Chloramphenicol phosphotransferase and a nanobody: reading an interface one change at a time

The target is chloramphenicol phosphotransferase from an unclassified member of candidate division Zixibacteria: MKSGKIIFINGVSSSGKSLLAIELQKRLTEDFFHIQLDDFIEMMPRTDDLEMFMRMVSGMNRSIAVMAEEQNNLIVDHVVIDKTWMDQCLELLGGRYVLFVGLHCPLEELERRERKRDSRRRGFARAQIENIHKGKIYDIELDTHVLGVEQCAEQMLDFYLNSFPTAFEKMRAAAGLTH
The starting binder is a nanobody, with residues numbered straight along the chain: QVQLQESGGGLVQAGGSLRLSCAASGGTSRIQMMAWFRQAPGKAREFAAGISKDGSSTDYEDSVKGRFTISRDNAKNTMYLQMNSLKPEDTAVYYCAAVTIMGLVGPGGSDYGIYWGKGTQVTVSS

Predicted starting complex, target first:
């Protein structure tokens, strides 16, 4: 299959995904696009329309597949917290090179930031962390607050150069999407 | 989108109990957490208790911990707040809140994807 390679980073919004993507781009000898959920959110009209939000995320997931089909290499910067989003990505990206990276963030840091905000957001960080990694198999799991961005990028590059990712195919098998 | 309706408020003597209900409709499959907030006269609306989608994770404000119990019945799309050992200081309008995936993941600094009920009055006489 002539498809671009995908390095898929999944983690909460403030876990350092964008900085990690930029650092990895510098180290890769091939050119990679950076596709991030935040850019798609920025394109949305200002609205409280939940179904439009869900259609936007679905459109992003389909765009990842289309970009890869055009032989573009991609670093995907995503917050895959909903099971239907994970299911969609498994369906769309199966059979491709997908290096699936879990980027963790300390709960204490996120809760510290919440305490400084409106109390209406109490519990949001815990809900994100409890759900974002649930049911997922990763090729690499990293924490930029523990290792720093440069060391995380080095580990991702080492895997990319020396190993073959299997996480997506394992999740597809568990979901019955393969034989 | 999501609509919330509270019930169960009323007048009760100190030391008594009440059970609040919050029925959710519209877009409920996207709700990621629910909570009770309360607003005492002349005060800001404050968190009281919260519960995750599957009911497995709960959180309580310190002044109600041990006296209030949050729960939910997902078959009925209804959240409950069992309030025991009520004190005059618990007098407030109690609001149900629901947080959808848009509220959790969407643009920061806005209330998009966070939904509120109209509130139910709880009055605790001394």
């Amino acid at each position: 299959m002539k498809s671009g390679k995908i390095i898929f980073i999944n983690g909460v919004s403030s876990s350092g995904k964008s900085l990690l993507a930029i650092e990895l781009q510098k180290r890769l000898t091939e050119d990679f696009f950076h596709i991030q959920l935040d850019d798609f959110i920025e394109m949305m009209p200002r609205t409280d329309d939940l179904e439009m939000f869900m259609r936007m995320v679905s459109g992003m997931n389909r765009s990842i597949a289309v970009m890869a089909e055009e032989q573009n290499n991609l670093i995907v910067d995503h917050v895959v917290i909903d099971k239907t989003w994970m299911d969609q990505c498994l369906e769309l990206l199966g059979g491709r090179y997908v290096l699936f990276v879990g980027l963790h963030c300390p709960l204490e840091e996120l809760e510290r930031r919440e305490r400084k905000r409106d109390s209406r957001r109490r519990g949001f960080a815990r809900a994100q962390i409890e759900n974002i990694h649930k049911g997922k198999i990763y090729d690499i799991e990293l924490d930029t607050h523990v290792l720093g961005v440069e060391q995380c990028a080095e580990q991702m590059l080492d895997f990319y150069l020396n190993s073959f990712p299997t996480a997506f195919e394992k999740m597809r098998a568990a979901a019955g999407l393969t034989h | 989108q999501v609509q919330l309706q509270e019930s169960g408020g009323g007048l009760v003597q100190a030391g008594g109990s009440l059970r609040l209900s919050c029925a959710a409709s519209g877009g409920t499959s996207r709700i990621q957490m629910m909570a009770w907030f309360r607003q005492a006269p002349g005060k800001a609306r404050e968190f009281a208790a919260g519960i995750s989608k599957d009911g497995s994770s709960t959180d309580y404000e310190d002044s109600v911990k041990g006296r209030f119990t949050i729960s939910r019945d997902n078959a009925k799309n209804t959240m409950y707040l069992q309030m025991n050992s009520l004190k005059p200081e618990d007098t407030a309008v109690y609001y149900c809140a629901a947080v959808t995936i848009m509220g959790l993941v969407g643009p920061g600094g806005s209330d998009y994807g966070i939904y509120w009920g109209k509130g139910t009055q709880v009055t605790v006489s001394s």
Every structure and every binding outcome discussed here was computed, not measured in a laboratory.

1. Which better describes the L104F variant: a stronger binder than the reference, here the starting design, or a weaker one? A weaker one, by prediction, so the starting design stays the reference. Leu104 sits in CDR3, where it packs on target residues Phe124 and Ala127 while its backbone hydrogen-bonds to target Gln128. Phe104 still packs on this helix and also touches target Ile81, but the backbone hydrogen bond is gone. Nearby, the binder's Ser110 loses its backbone hydrogen bond to target Arg121. A likely reading is that the larger ring fits only by disturbing its surroundings, so more surface touched does not mean a better fit.

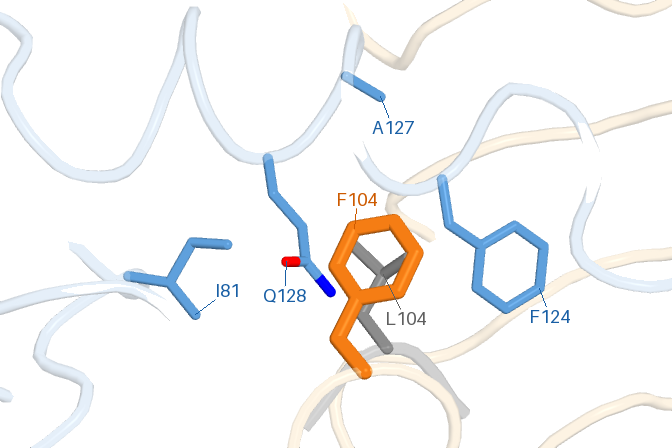
L104F, with the old side chain in gray, the new one in orange, and target residues Ile81, Phe124, Ala127 and Gln128 in blue. Dashes in these pictures mark polar contacts in a single prediction; only those that persist from model to model count as bonds in the text.

2. Is binding to the target preserved, improved or reduced following G106Q? Preserved, the prediction says, and the reference does not change. Gly106, in CDR3, has only slight contact with target Ile41 and Phe53. Gln106 adds a backbone hydrogen bond to target Arg121, yet its long polar side chain makes no notable contact of its own. That may be why the substitution brings no predicted benefit: the gain comes from the backbone, not from the new chemistry.

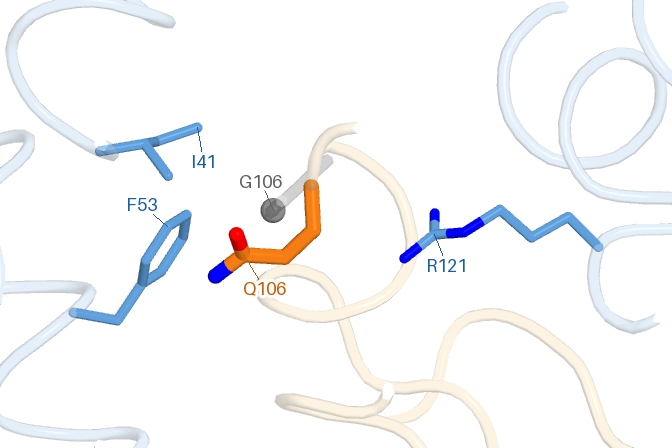
G106Q, shown with target residues Ile41, Phe53 and Arg121.

3. Would the R30Y/D54S variant bind the target better or worse than the reference? Better, according to the model, and it becomes the new reference. Position 30 is in CDR1, and Tyr30 packs on target Leu50 and Met54 just as Arg30 did. Position 54 is in CDR2. Asp54 does little at the interface, whereas Ser54 hydrogen-bonds to target Glu130 through both its side chain and its backbone. An uncharged hydroxyl plausibly suits an acidic neighbor better than a second acid does. Still, the two substitutions arrive together, so neither can be given the credit.

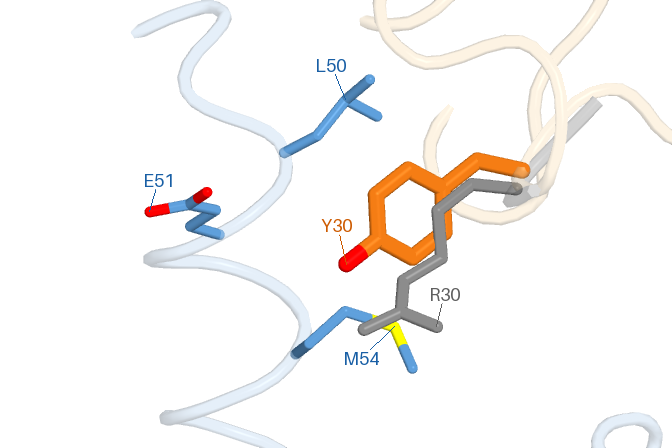
R30Y, shown with target residues Leu50, Glu51 and Met54.

4. Pick the right word for the L104P/G108V variant's binding: stronger or weaker? Weaker, and by a large predicted margin, so the reference stands. In CDR3, Leu104 packs on target Phe124, Ala127 and Gln128, and its backbone hydrogen-bonds to Gln128. Pro104 keeps only the packing on Phe124. Proline has no backbone N–H to offer and is rigid, which probably makes it a poor guest here. Val108, also in CDR3, gains packing on target Arg117, where Gly108 made only slight contact with Arg121. The pair was changed together, so the share owed to each is unknown.

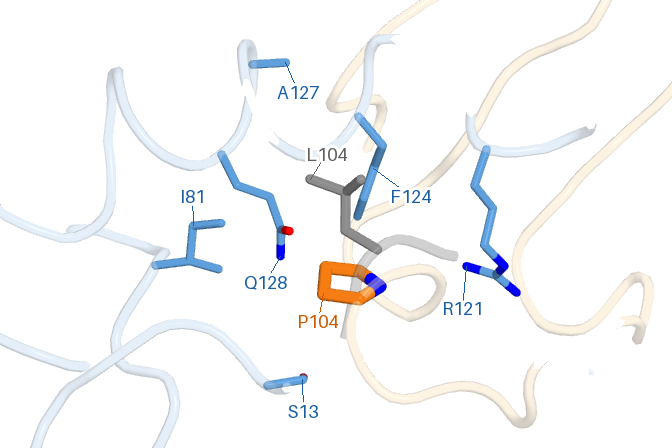
L104P, shown with target residues Ser13, Ile81, Arg121, Phe124, Ala127 and Gln128.

5. What is the expected binding outcome of Y30N/D111N relative to the reference? Likely impaired, and the reference is kept. In CDR1, Tyr30 packs on target Leu50 and Met54, while the smaller, more polar Asn30 reaches only Leu50. In CDR3, Asp111 forms a salt bridge with target Arg120, and Asn111 replaces it with a hydrogen bond. Losing the negative charge opposite an arginine is a reasonable suspect, but the variant cannot separate that loss from the one at position 30.

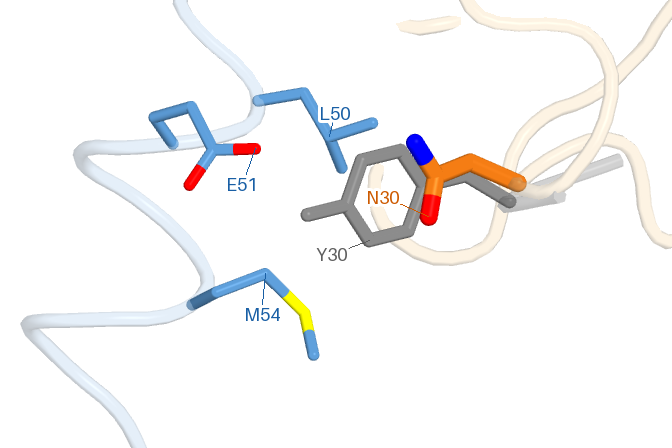
Y30N, shown with target residues Leu50, Glu51 and Met54.

6. What is the expected binding outcome of T100L/G103S? Probably much diminished binding, so the reference remains. The direct contacts give little warning. In CDR3, Leu100 packs on target Leu50 as Thr100 did, and Ser103 keeps the backbone hydrogen bond to target Arg121 while adding contact with Phe124. The losses lie elsewhere in the binder: Met33 no longer packs on target Ala127, Ser54 drops its backbone hydrogen bond to Glu130, and Tyr112 leaves Arg46. These are modest changes beside so large a predicted drop, and the contacts do not really explain it.

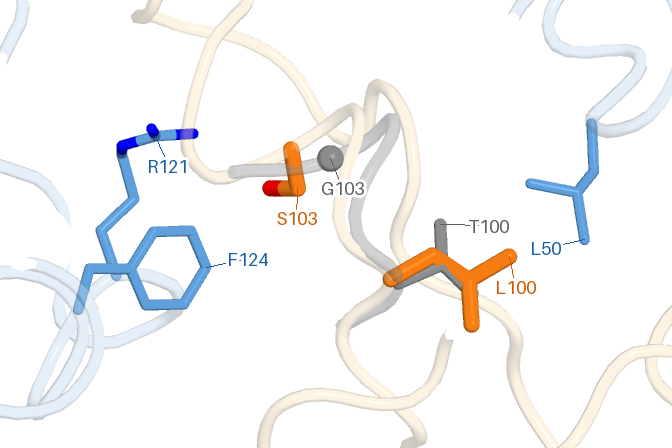
G103S and T100L, shown with target residues Leu50, Arg121 and Phe124.

7. Which better describes the G108P variant: a stronger binder than the reference, or a weaker one? Neither; it is predicted to bind equivalently, and the reference carries on. Gly108 in CDR3 makes only slight contact with target Arg121, and Pro108 does the same. With so little riding on this side chain, a neutral result is what one would expect. It also shows that this spot in the loop can, in the model, accept a rigid residue.

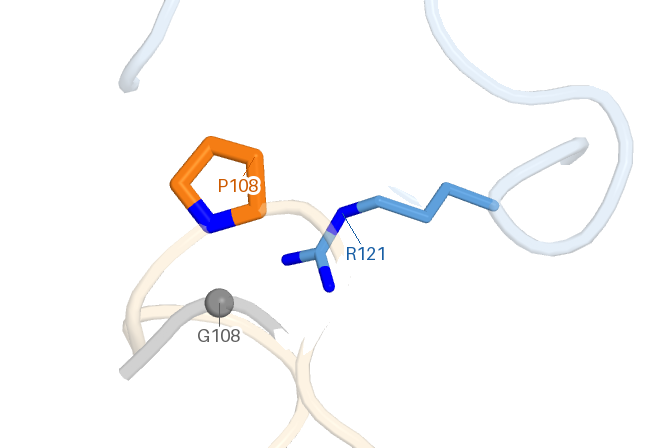
G108P, shown with target residue Arg121.

8. Is binding to the target preserved, improved or reduced following Y30L/V105T? Reduced, by prediction, with no change of reference. Leu30 in CDR1 still packs on target Leu50 and Met54. In CDR3, Val105 packs on Phe53 and Val79, while Thr105 touches Val79 and Trp85 instead. Placing a hydroxyl among these greasy side chains may be unfavorable. The wider interface shifts too: the backbone hydrogen bonds from Ser54 to target Glu130 and from Gly113 to target Asp48 both disappear. The two substitutions remain entangled.

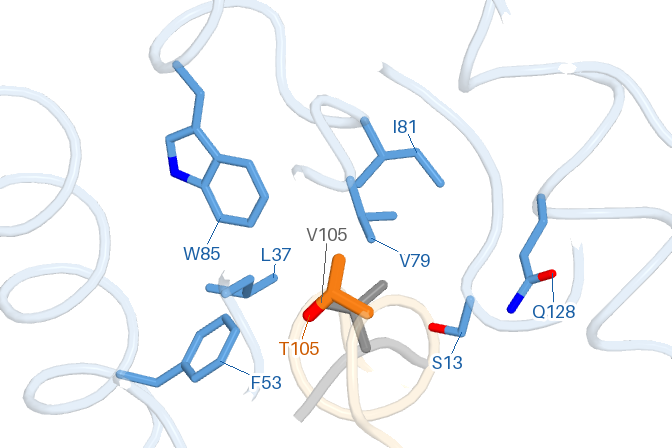
V105T, shown with target residues Ser13, Leu37, Phe53, Val79, Ile81, Trp85 and Gln128.

9. Would the Y30G/M33R variant bind the target better or worse than the reference? Worse, the model suggests, and the reference holds its place. Both positions are in CDR1. Gly30 has no side chain to pack on target Leu50 and Met54, and keeps only slight contact with Leu50. Met33 packs on Gly123, Phe124 and Ala127; Arg33 gives up Phe124 but gains a side-chain hydrogen bond to the backbone of Arg122. A positive charge close to a target loop rich in arginine is a plausible liability, though the loss at position 30 may also contribute.

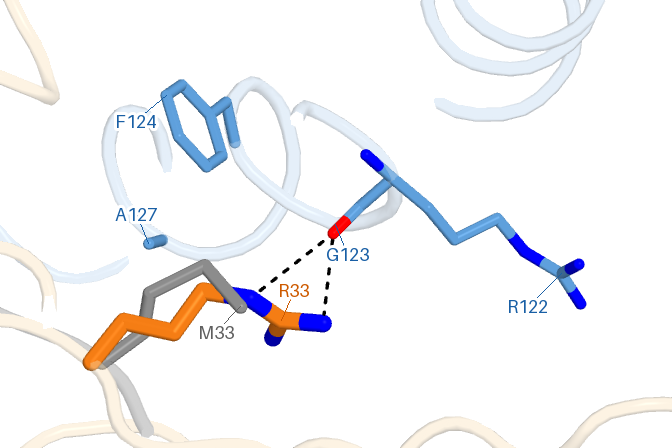
M33R, shown with target residues Arg122, Gly123, Phe124 and Ala127.

10. Pick the right word for the Q32L variant's binding: stronger or weaker? Neither; it is predicted to be about equal, and the reference stays. Gln32 in CDR1 has only slight contact with target Ala127 and Asn131. Leu32 packs on Ile81, a sensible partner for a greasy side chain, and the binder's Val105 now touches Ile81 as well. Against that, Ser54 loses its backbone hydrogen bond to target Glu130. The gain and the loss may roughly cancel.

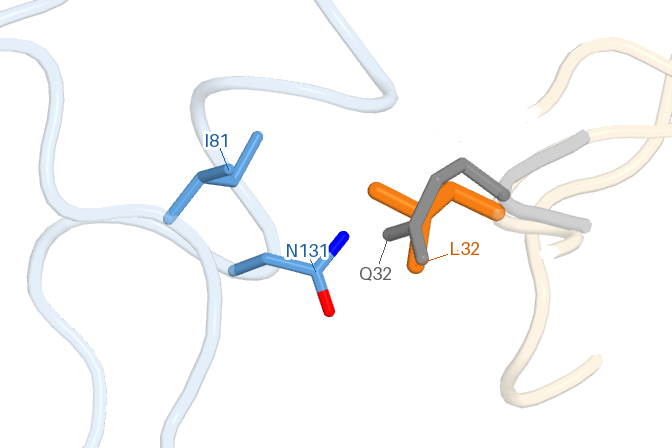
Q32L, shown with target residues Ile81 and Asn131.

11. How is T100S/L104A expected to bind relative to the reference? Likely worse, so the reference is unchanged. Both residues are in CDR3. Ser100 still packs on target Leu50, as Thr100 did. Ala104 keeps the backbone hydrogen bond to target Gln128 but loses the packing on Phe124, Ala127 and Gln128. The shortened side chain at 104 probably leaves greasy surface uncovered, although the change at 100 came with it and cannot be ruled out as a contributor.

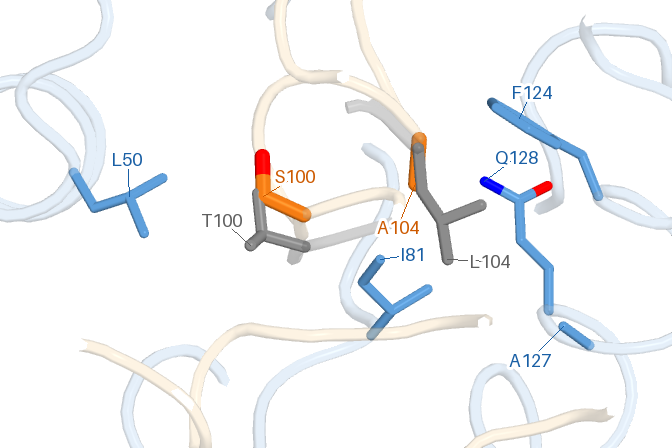
L104A and T100S, shown with target residues Leu50, Ile81, Phe124, Ala127 and Gln128.

12. What is the expected binding outcome of S52T? Probably improved binding, and this variant becomes the new reference. Ser52 in CDR2 hydrogen-bonds to target Glu130. Thr52 keeps that bond and also packs on Arg126, Ala127 and Glu130. Threonine is serine with one extra methyl group, so the likely benefit is added contact without any loss of the hydroxyl. Because the substitution was made alone, the predicted gain belongs to it.

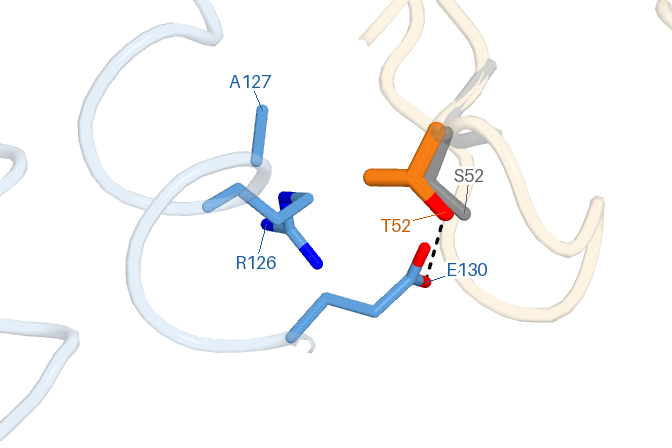
S52T, shown with target residues Arg126, Ala127 and Glu130.

13. Which better describes the T100Y/Y112L variant: a stronger binder than the reference, or a weaker one? A far weaker one, by prediction, and the reference stays. In the reference, these CDR3 residues have clear roles: Thr100 packs on target Leu50, and Tyr112 packs on Arg46, Thr47 and Asp48. For the variant, the model cannot place Tyr100 or Leu112 reliably, so there are no new contacts to interpret. One can say that a small side chain became bulky and an aromatic one was lost, but not which change matters more.

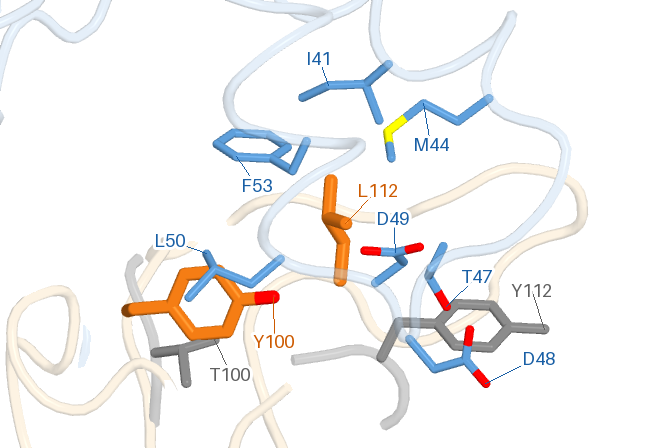
Y112L and T100Y, shown with target residues Ile41, Met44, Thr47, Asp48, Asp49, Leu50 and Phe53.

14. Is binding to the target preserved, improved or reduced following M33W/P107R? Improved, the prediction says, and the variant is carried forward as the reference. In CDR1, Trp33 keeps Met33's packing on target Gly123, Phe124 and Ala127, extends it to Arg126, and adds a side-chain hydrogen bond to the backbone of Arg122. In CDR3, Pro107 packs on Ile41, while Arg107 forms a salt bridge with Glu42 and hydrogen-bonds to the backbone of Ile41, despite lying near the like-charged Arg46. Both changes look helpful, but the result belongs to the pair.

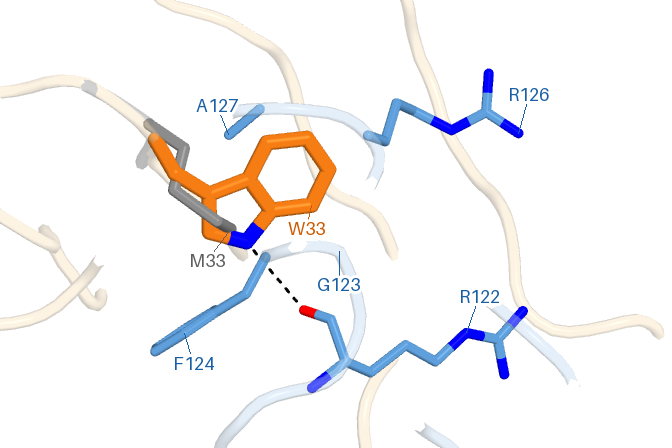
M33W, shown with target residues Arg122, Gly123, Phe124, Arg126 and Ala127.

15. Would the V99S/I101L variant bind the target better or worse than the reference? Worse, in the model's estimate, and the reference is retained. Both positions are in CDR3. Ser99 still touches target Phe124, as Val99 did, but offers a polar side chain to an aromatic ring. Leu101 keeps Asp82 and Trp85 but exchanges Ile81 for Met54. Less greasy contact at 99 and a changed shape at 101 could each be costly, and the variant does not tell them apart.

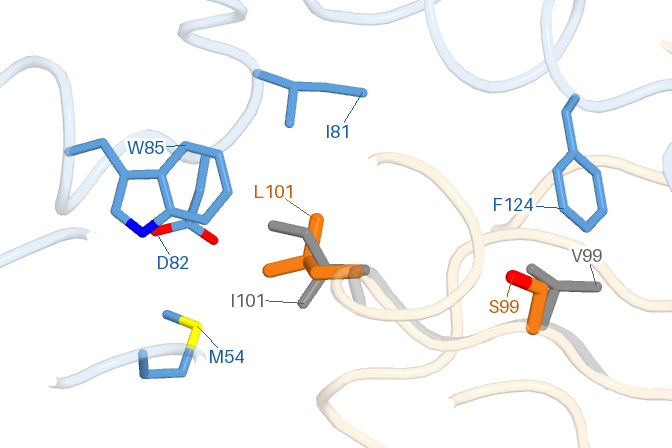
I101L and V99S, shown with target residues Met54, Ile81, Asp82, Trp85 and Phe124.

16. Pick the right word for the T52P variant's binding: stronger or weaker? Weaker, by prediction, so the reference is kept. Thr52 in CDR2 packs on target Arg126 and Glu130 and hydrogen-bonds to Glu130. Pro52 packs on Glu130 alone. The backbone hydrogen bond from the neighboring Ser54 to Glu130 is lost as well. Proline has no hydroxyl to offer the glutamate, which probably accounts for at least part of the decline.

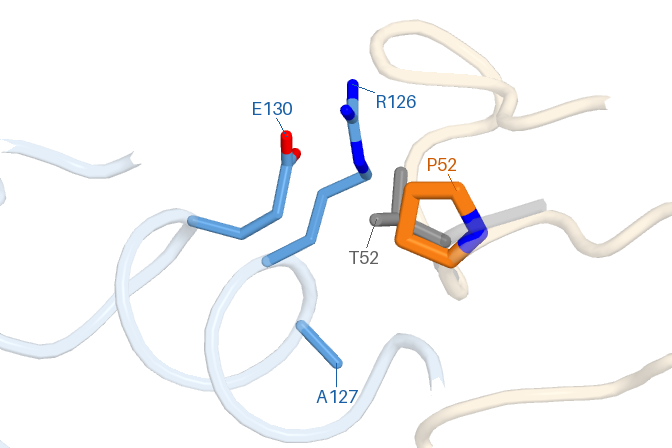
T52P, shown with target residues Arg126, Ala127 and Glu130.

17. How is Y30S expected to bind relative to the reference? Likely about the same, and the reference does not move. Tyr30 in CDR1 packs on target Leu50 and Met54 and hydrogen-bonds to Glu51, yet Ser30 keeps only slight contact with Leu50. Those visible contacts therefore seem to contribute little to predicted binding. The result also urges caution about blaming position 30 for the poorer variants in which it changed alongside another residue.

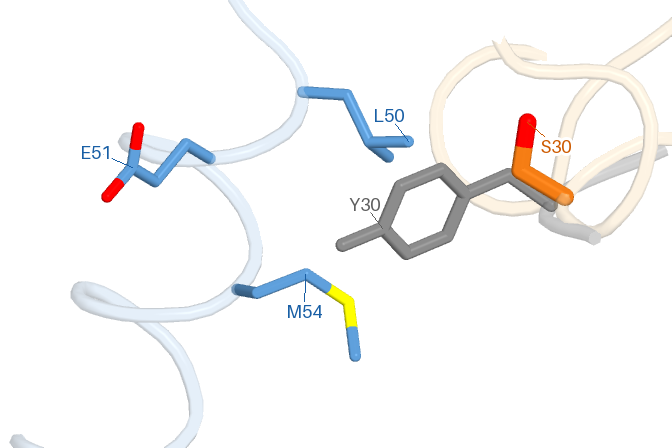
Y30S, shown with target residues Leu50, Glu51 and Met54.

18. What is the expected binding outcome of S56A/S110T? Probably unchanged binding, and the reference stays as it is. In CDR2, Ser56 hydrogen-bonds to target Glu130, while Ala56 makes only slight contact with it. In CDR3, Thr110 keeps Ser110's backbone hydrogen bond to target Arg121. The lost hydrogen bond may matter little because Thr52 and Ser54 still engage the same glutamate.

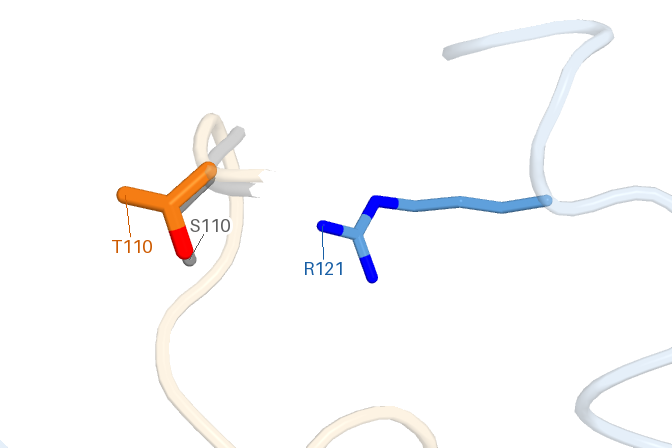
S110T, shown with target residue Arg121.

The best design overall is the M33W/P107R variant, which also carries R30Y, D54S and S52T. It is predicted to bind far better than the starting nanobody: QVQLQESGGGLVQAGGSLRLSCAASGGTSYIQWMAWFRQAPGKAREFAAGITKSGSSTDYEDSVKGRFTISRDNAKNTMYLQMNSLKPEDTAVYYCAAVTIMGLVGRGGSDYGIYWGKGTQVTVSS

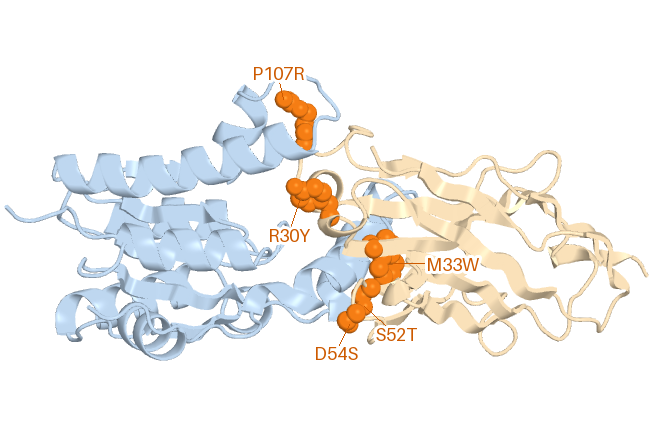
The whole final complex, with the target in pale blue, the binder in pale orange, and the side chains that differ from the start as orange spheres.

What does this target want from a binder? The predictions favor a greasy CDR3 core. Leucine suits position 104, against target Phe124 and Ala127: phenylalanine alone lowers predicted binding there, and the variants with proline or alanine also fare worse, though each carries a second change. Valine at 99 and 105 and isoleucine at 101 look worth keeping, on evidence from paired changes only.

Around target Glu130, the predictions favor small hydroxyl side chains in CDR2. Threonine at 52 has the clearest support, since it beats both serine and proline in single changes. Serine at 54 is promising but arrived with another substitution, and the hydroxyl at 56 seems dispensable.

Charge should complement the target. Asp111 faces Arg120, and Arg107 faces Glu42, though neither effect has been isolated. At position 33, tryptophan appears in a better pair and arginine in a worse one, so a broad aromatic looks the safer choice beside the target's arginines.

Positions 30, 32, 106 and 108 each tolerate at least one single substitution, so they offer some freedom. The changes to treat warily are proline at 52, a bulkier ring at 104, and alterations to Thr100, whose variants all fare worse but never in isolation.